User: The target is the Restriction system protein Mrr-like N-terminal domain-containing protein from Chloroflexota.

Target sequence: MVSSDFNREDIEIAVLRAVIELGEKADIKEIYQRISSHLPKLSQQEVDKVVRWGKESLVQKDELRFNPLGSYDITDSGKLRVKQSSQT

Starting nanobody, numbered sequentially: QVQLVESGGGLVQAGGSLRLSCGASGTTSGIFGVGWYRQASGKQRELVASIFSAGTTEYADSVKGRFTISRDNAKNTVYLQMNSLKPEDTAVYYCKAVTLRGGRSSSYWGQGTQVTVSS

Reply: Every structure and outcome here is a computed prediction, with no experimental confirmation.

User: Binder G30, in CDR1, only grazes target F6 and N7. Would G30R be preferred over the starting design, our reference?

Reply: No, the reference is predicted to bind far better. The variant has no reliable placement on the target, perhaps because arginine is too long for this spot.

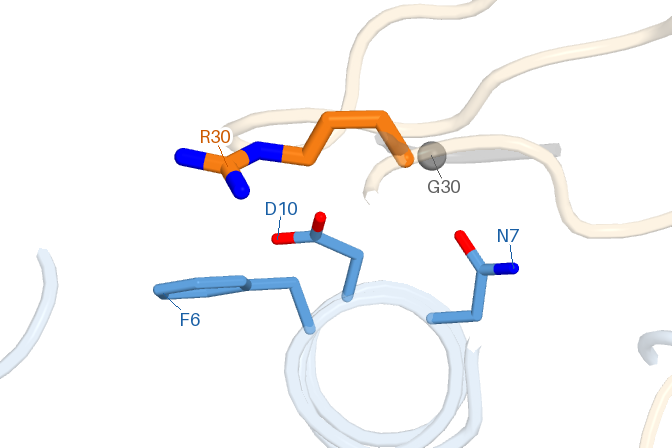
G30R beside target F6, N7 and D10, with the old side chain gray, the new one orange and target residues blue. The close-ups each come from a single predicted structure, whose polar contacts are dashed; the text follows the consensus of the predictions, so the two can differ.

User: Binder S29 rests on target F6, and the backbone of G102 in CDR3 hydrogen-bonds to target D10. Would S29G/G102V be expected to raise or lower binding?

Reply: Lower it sharply, most likely. No convincing complex emerges. Valine may distort a backbone shape that glycine allows, but either mutation could be responsible.

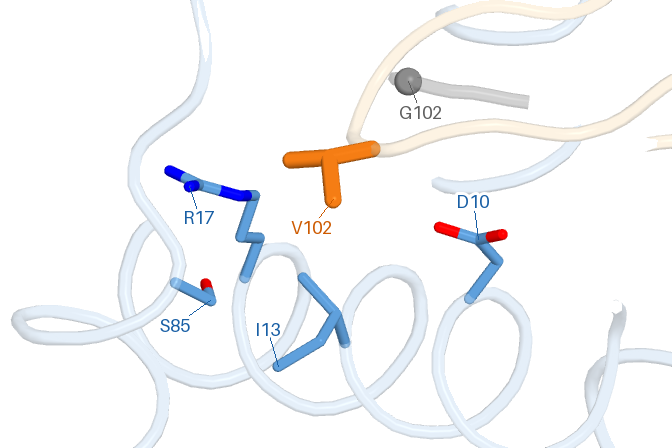
G102V with target D10, I13 and R17.

User: F32 in CDR1 nestles among target N7, I11, L42 and V50. F32L: keep or toss?

Reply: Toss; predicted binding worsens greatly, and the binder's position becomes uncertain. Leucine is still hydrophobic, so this largely nonpolar patch probably needs the ring's size and shape.

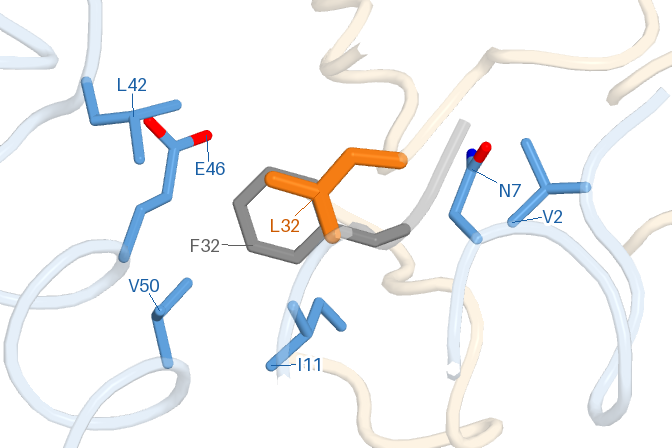
F32L among target N7, I11, L42 and V50.

User: A54 in CDR2 touches target W53. Would you expect A54R to loosen the binder's hold?

Reply: No, the modelled hold is about the same, so the reference stays. The arginine lies against target W53 but also near target R8, where repulsion may cancel any benefit.

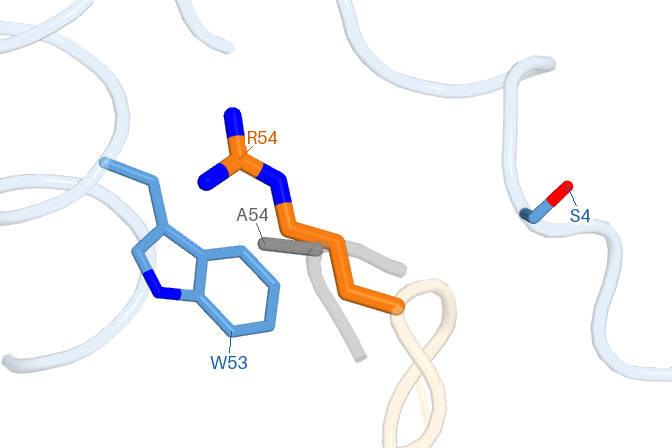
A54R beside target S4 and W53.

User: L100 in CDR3 contacts target D10, I11 and L39. How does L100T compare with the reference in predicted affinity?

Reply: It is predicted to fall far short, with no dependable binding arrangement. Smaller, more polar threonine probably covers target I11 and L39 poorly.

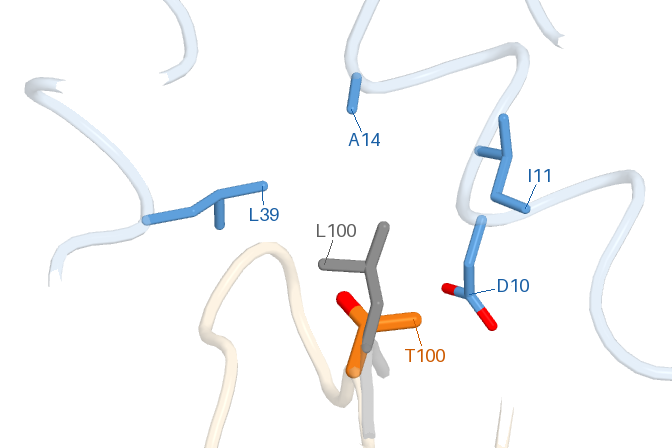
L100T laid onto the reference pose, with target D10, I11 and L39.

User: Binder S29 touches target F6, and binder L100 meets target D10, I11 and L39. Would S29R/L100I be preferred over the reference?

Reply: Yes, it is predicted to bind better and becomes the reference. Binder R29 stays against target F6, while binder I100 contacts target L39 and L42. Binder F32 trades target L42 for K49, and binder S105 gains target K41. Isoleucine may suit the two leucines, or arginine may cover the aromatic ring better; their contributions cannot be separated.

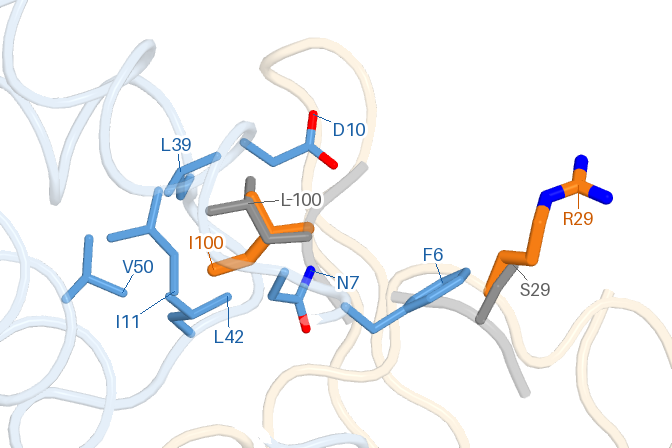
S29R/L100I with target F6, I11, L39 and L42.

User: F52 in CDR2 lies against target Q45, E46 and K49. Would F52Y be expected to raise or lower binding?

Reply: Lower it greatly, by prediction. Tyrosine keeps target E46 and K49 and exchanges Q45 for W53. That hardly explains so large a drop, though the hydroxyl may be costly to bury.

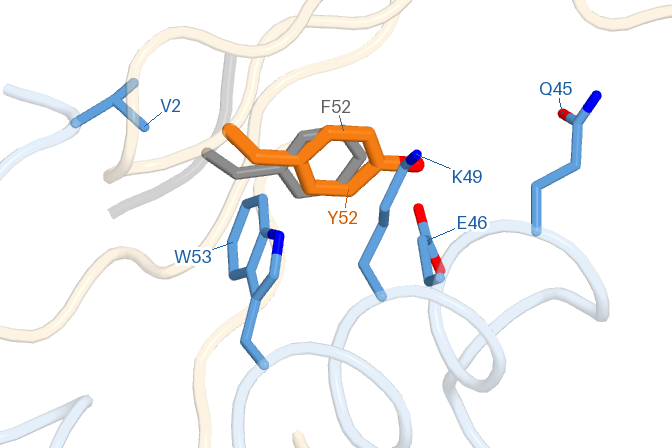
F52Y among target Q45, E46, K49 and W53.

User: Binder G102 hydrogen-bonds to target D10 through its backbone. G102P: keep or toss?

Reply: Toss; computed binding is far worse, with no trustworthy pose. Proline restricts the backbone and lacks an amide hydrogen, either of which could disrupt that bond.

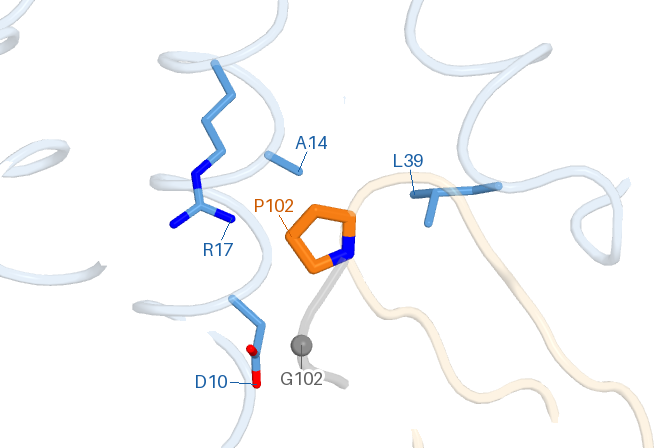
G102P laid onto the reference pose, with target D10, A14 and R17.

User: Binder A54 still touches target W53. With S29R/L100I in place, would you expect A54R to loosen the hold?

Reply: No, it is predicted to tighten it, and it joins the reference. The arginine rests on target W53 and now forms a salt bridge with target E56, while binder T56 reaches target K49. Meeting an opposite charge instead of a like one may explain why the same mutation helps in this background.

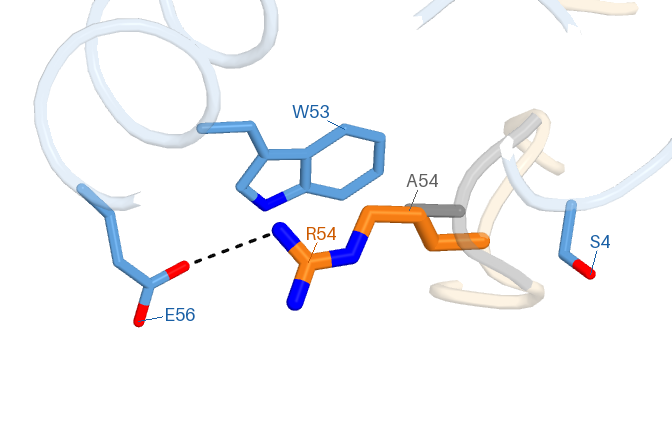
A54R with target S4, W53 and E56.

User: The backbone of binder G30 now hydrogen-bonds to target N7. How does G30N compare in computed affinity?

Reply: It closely matches the reference in the predictions and is not carried forward. Asparagine only brushes target F6. Binder F32 and S53 gain contact with that ring as binder R29 loses it, and the bond to target N7 disappears, so gains and losses may balance.

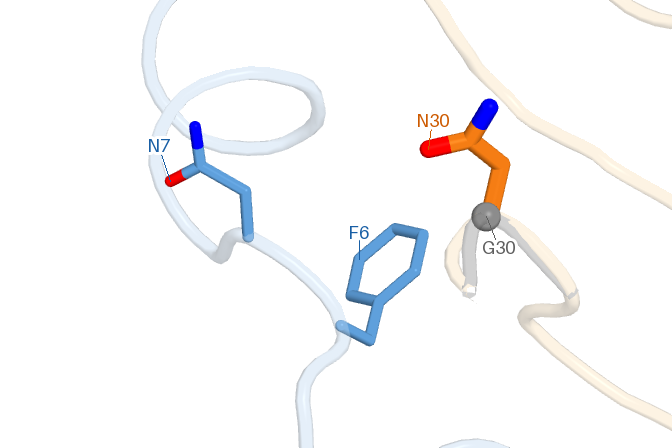
G30N beside target F6 and N7.

User: R104 in CDR3 just skims target L39. Would R104K be preferred?

Reply: No; neither is predicted to bind better, so arginine stays. Lysine keeps the charge and the same faint contact, which suggests a peripheral position.

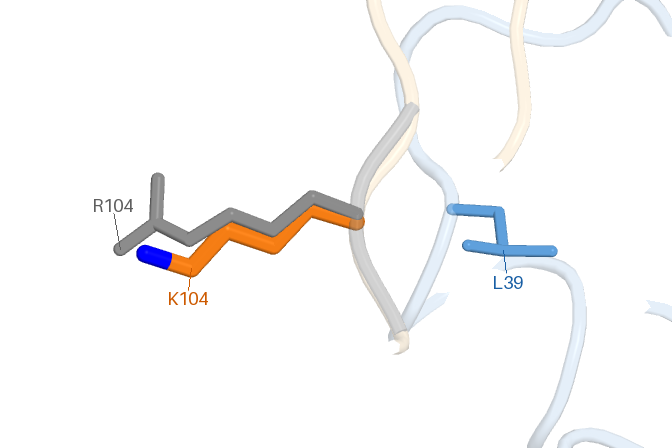
R104K beside target L39.

User: S105 in CDR3 sits against target L39 and K41, hydrogen-bonding to the latter's backbone. Is S105L predicted to raise or lower binding?

Reply: Most likely lower it a great deal. The binder cannot be placed with confidence. Leucine has no hydroxyl for that bond and probably crowds the target loop.

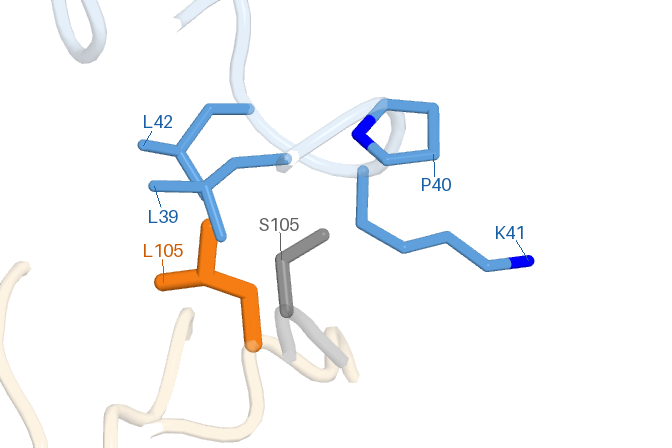
S105L laid onto the reference pose, with target L39, P40, K41 and L42.

User: Binder I100 leans on target L39 and L42. I100D: keep or toss?

Reply: Toss; expected binding drops steeply, and no clear docking geometry remains. Aspartate would put a charge against two leucines and near target D10, both probably unfavorable.

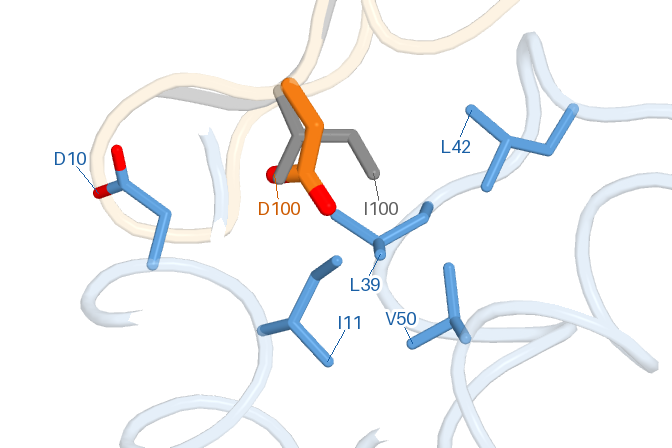
I100D laid onto the reference pose, with target D10, L39 and L42.

User: Binder F52 now contacts target Q45, E46, K49 and W53, and R101 in CDR3 forms a salt bridge with target D10. Would you expect F52Q/R101H to loosen the hold?

Reply: Yes, the modelled hold is far looser. Glutamine retains only target K49 and W53, and histidine scarcely reaches target D10. Lost ring packing and the lost salt bridge could both contribute.

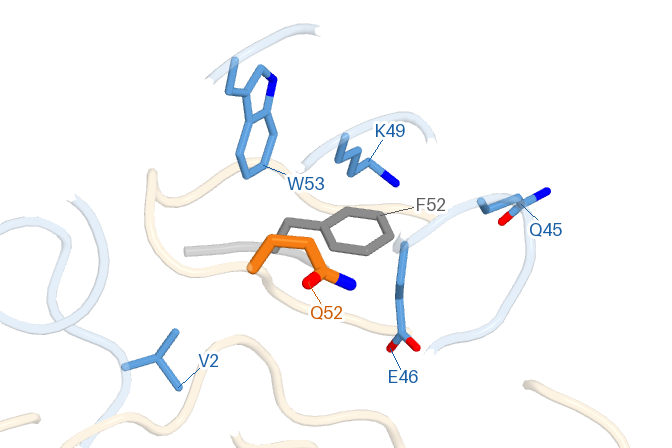
F52Q among target Q45, E46, K49 and W53.

User: Binder F32 now touches target N7, I11, E46, K49, V50 and W53, sharing E46, K49 and W53 with binder F52. How does F32K/F52W compare in modelled affinity?

Reply: Its predicted affinity falls far below the reference's, and its placement is unresolved. Burying lysine is probably costly and tryptophan may be too bulky, but this design isolates neither effect.

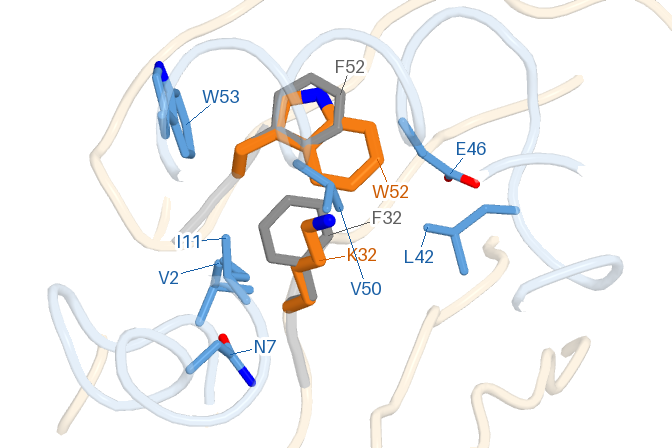
F32K/F52W laid onto the reference pose, with target I11, E46, V50 and W53.

User: G33 in CDR1 makes only slight contact with target V2. Would G33A be preferred?

Reply: Yes, it is predicted to bind better and becomes the reference. Alanine meets target E46, while binder V98 gains target L42 and binder S107 gains target K41. The methyl group may fill a small gap and steady the loop.

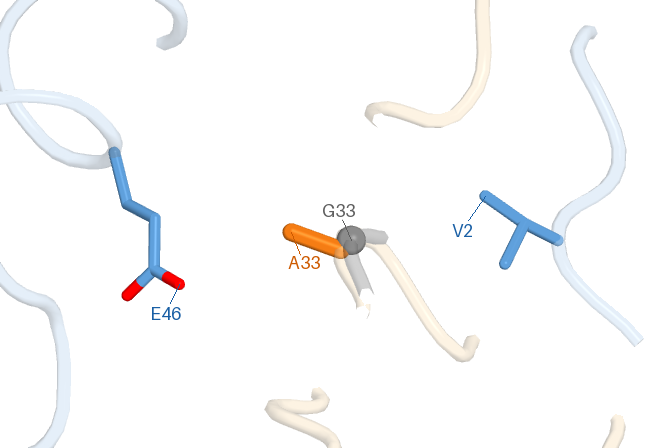
G33A with target V2 and E46.

User: Binder F32 still sits among target N7, I11, E46, K49, V50 and W53. Would F32N be expected to raise or lower binding?

Reply: Lower it severely, most likely. No credible pose is found. Small, polar asparagine presumably cannot replace a ring that spans two target helices.

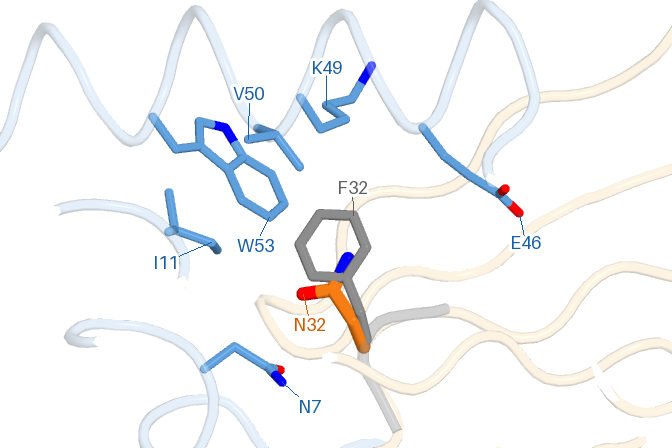
F32N laid onto the reference pose, with target N7, I11, V50 and W53.

User: Which design is best overall?

Reply: S29R/G33A/A54R/L100I, which is predicted to bind far better than the starting nanobody.

Its sequence: QVQLVESGGGLVQAGGSLRLSCGASGTTRGIFAVGWYRQASGKQRELVASIFSRGTTEYADSVKGRFTISRDNAKNTVYLQMNSLKPEDTAVYYCKAVTIRGGRSSSYWGQGTQVTVSS

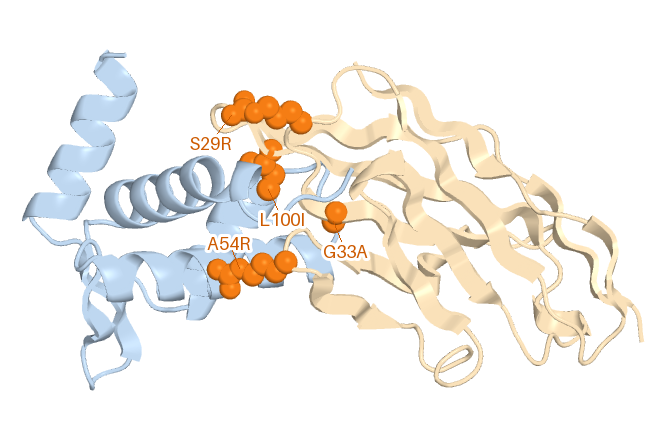
The whole final complex, with the target pale blue, the binder pale orange and side chains that differ from the start as orange spheres.

User: What does this target want from a binder?

Reply: The predictions favor phenylalanine at binder positions 32 and 52, against the target helix bearing E46, K49 and W53, with a small alanine at 33. In CDR3 they favor a branched hydrophobic residue at 100 against target L39 and L42, glycine at 102 for its backbone bond to target D10, and serine at 105 beside target K41.

Arginine at binder position 54 is favored once S29R/L100I is present. It keeps contact with target W53, although its salt bridge is absent from the final model. Arginine at binder position 29 has support only together with L100I. The binder's framework also grips target M1 and V2, and binder E58 pairs with target K49, but no mutation tests those positions.

On the binder, the predictions argue against smaller or polar residues at 32, polar or acidic ones at 100, even an added hydroxyl at 52, arginine at 30, proline at 102 and a bulky leucine at 105.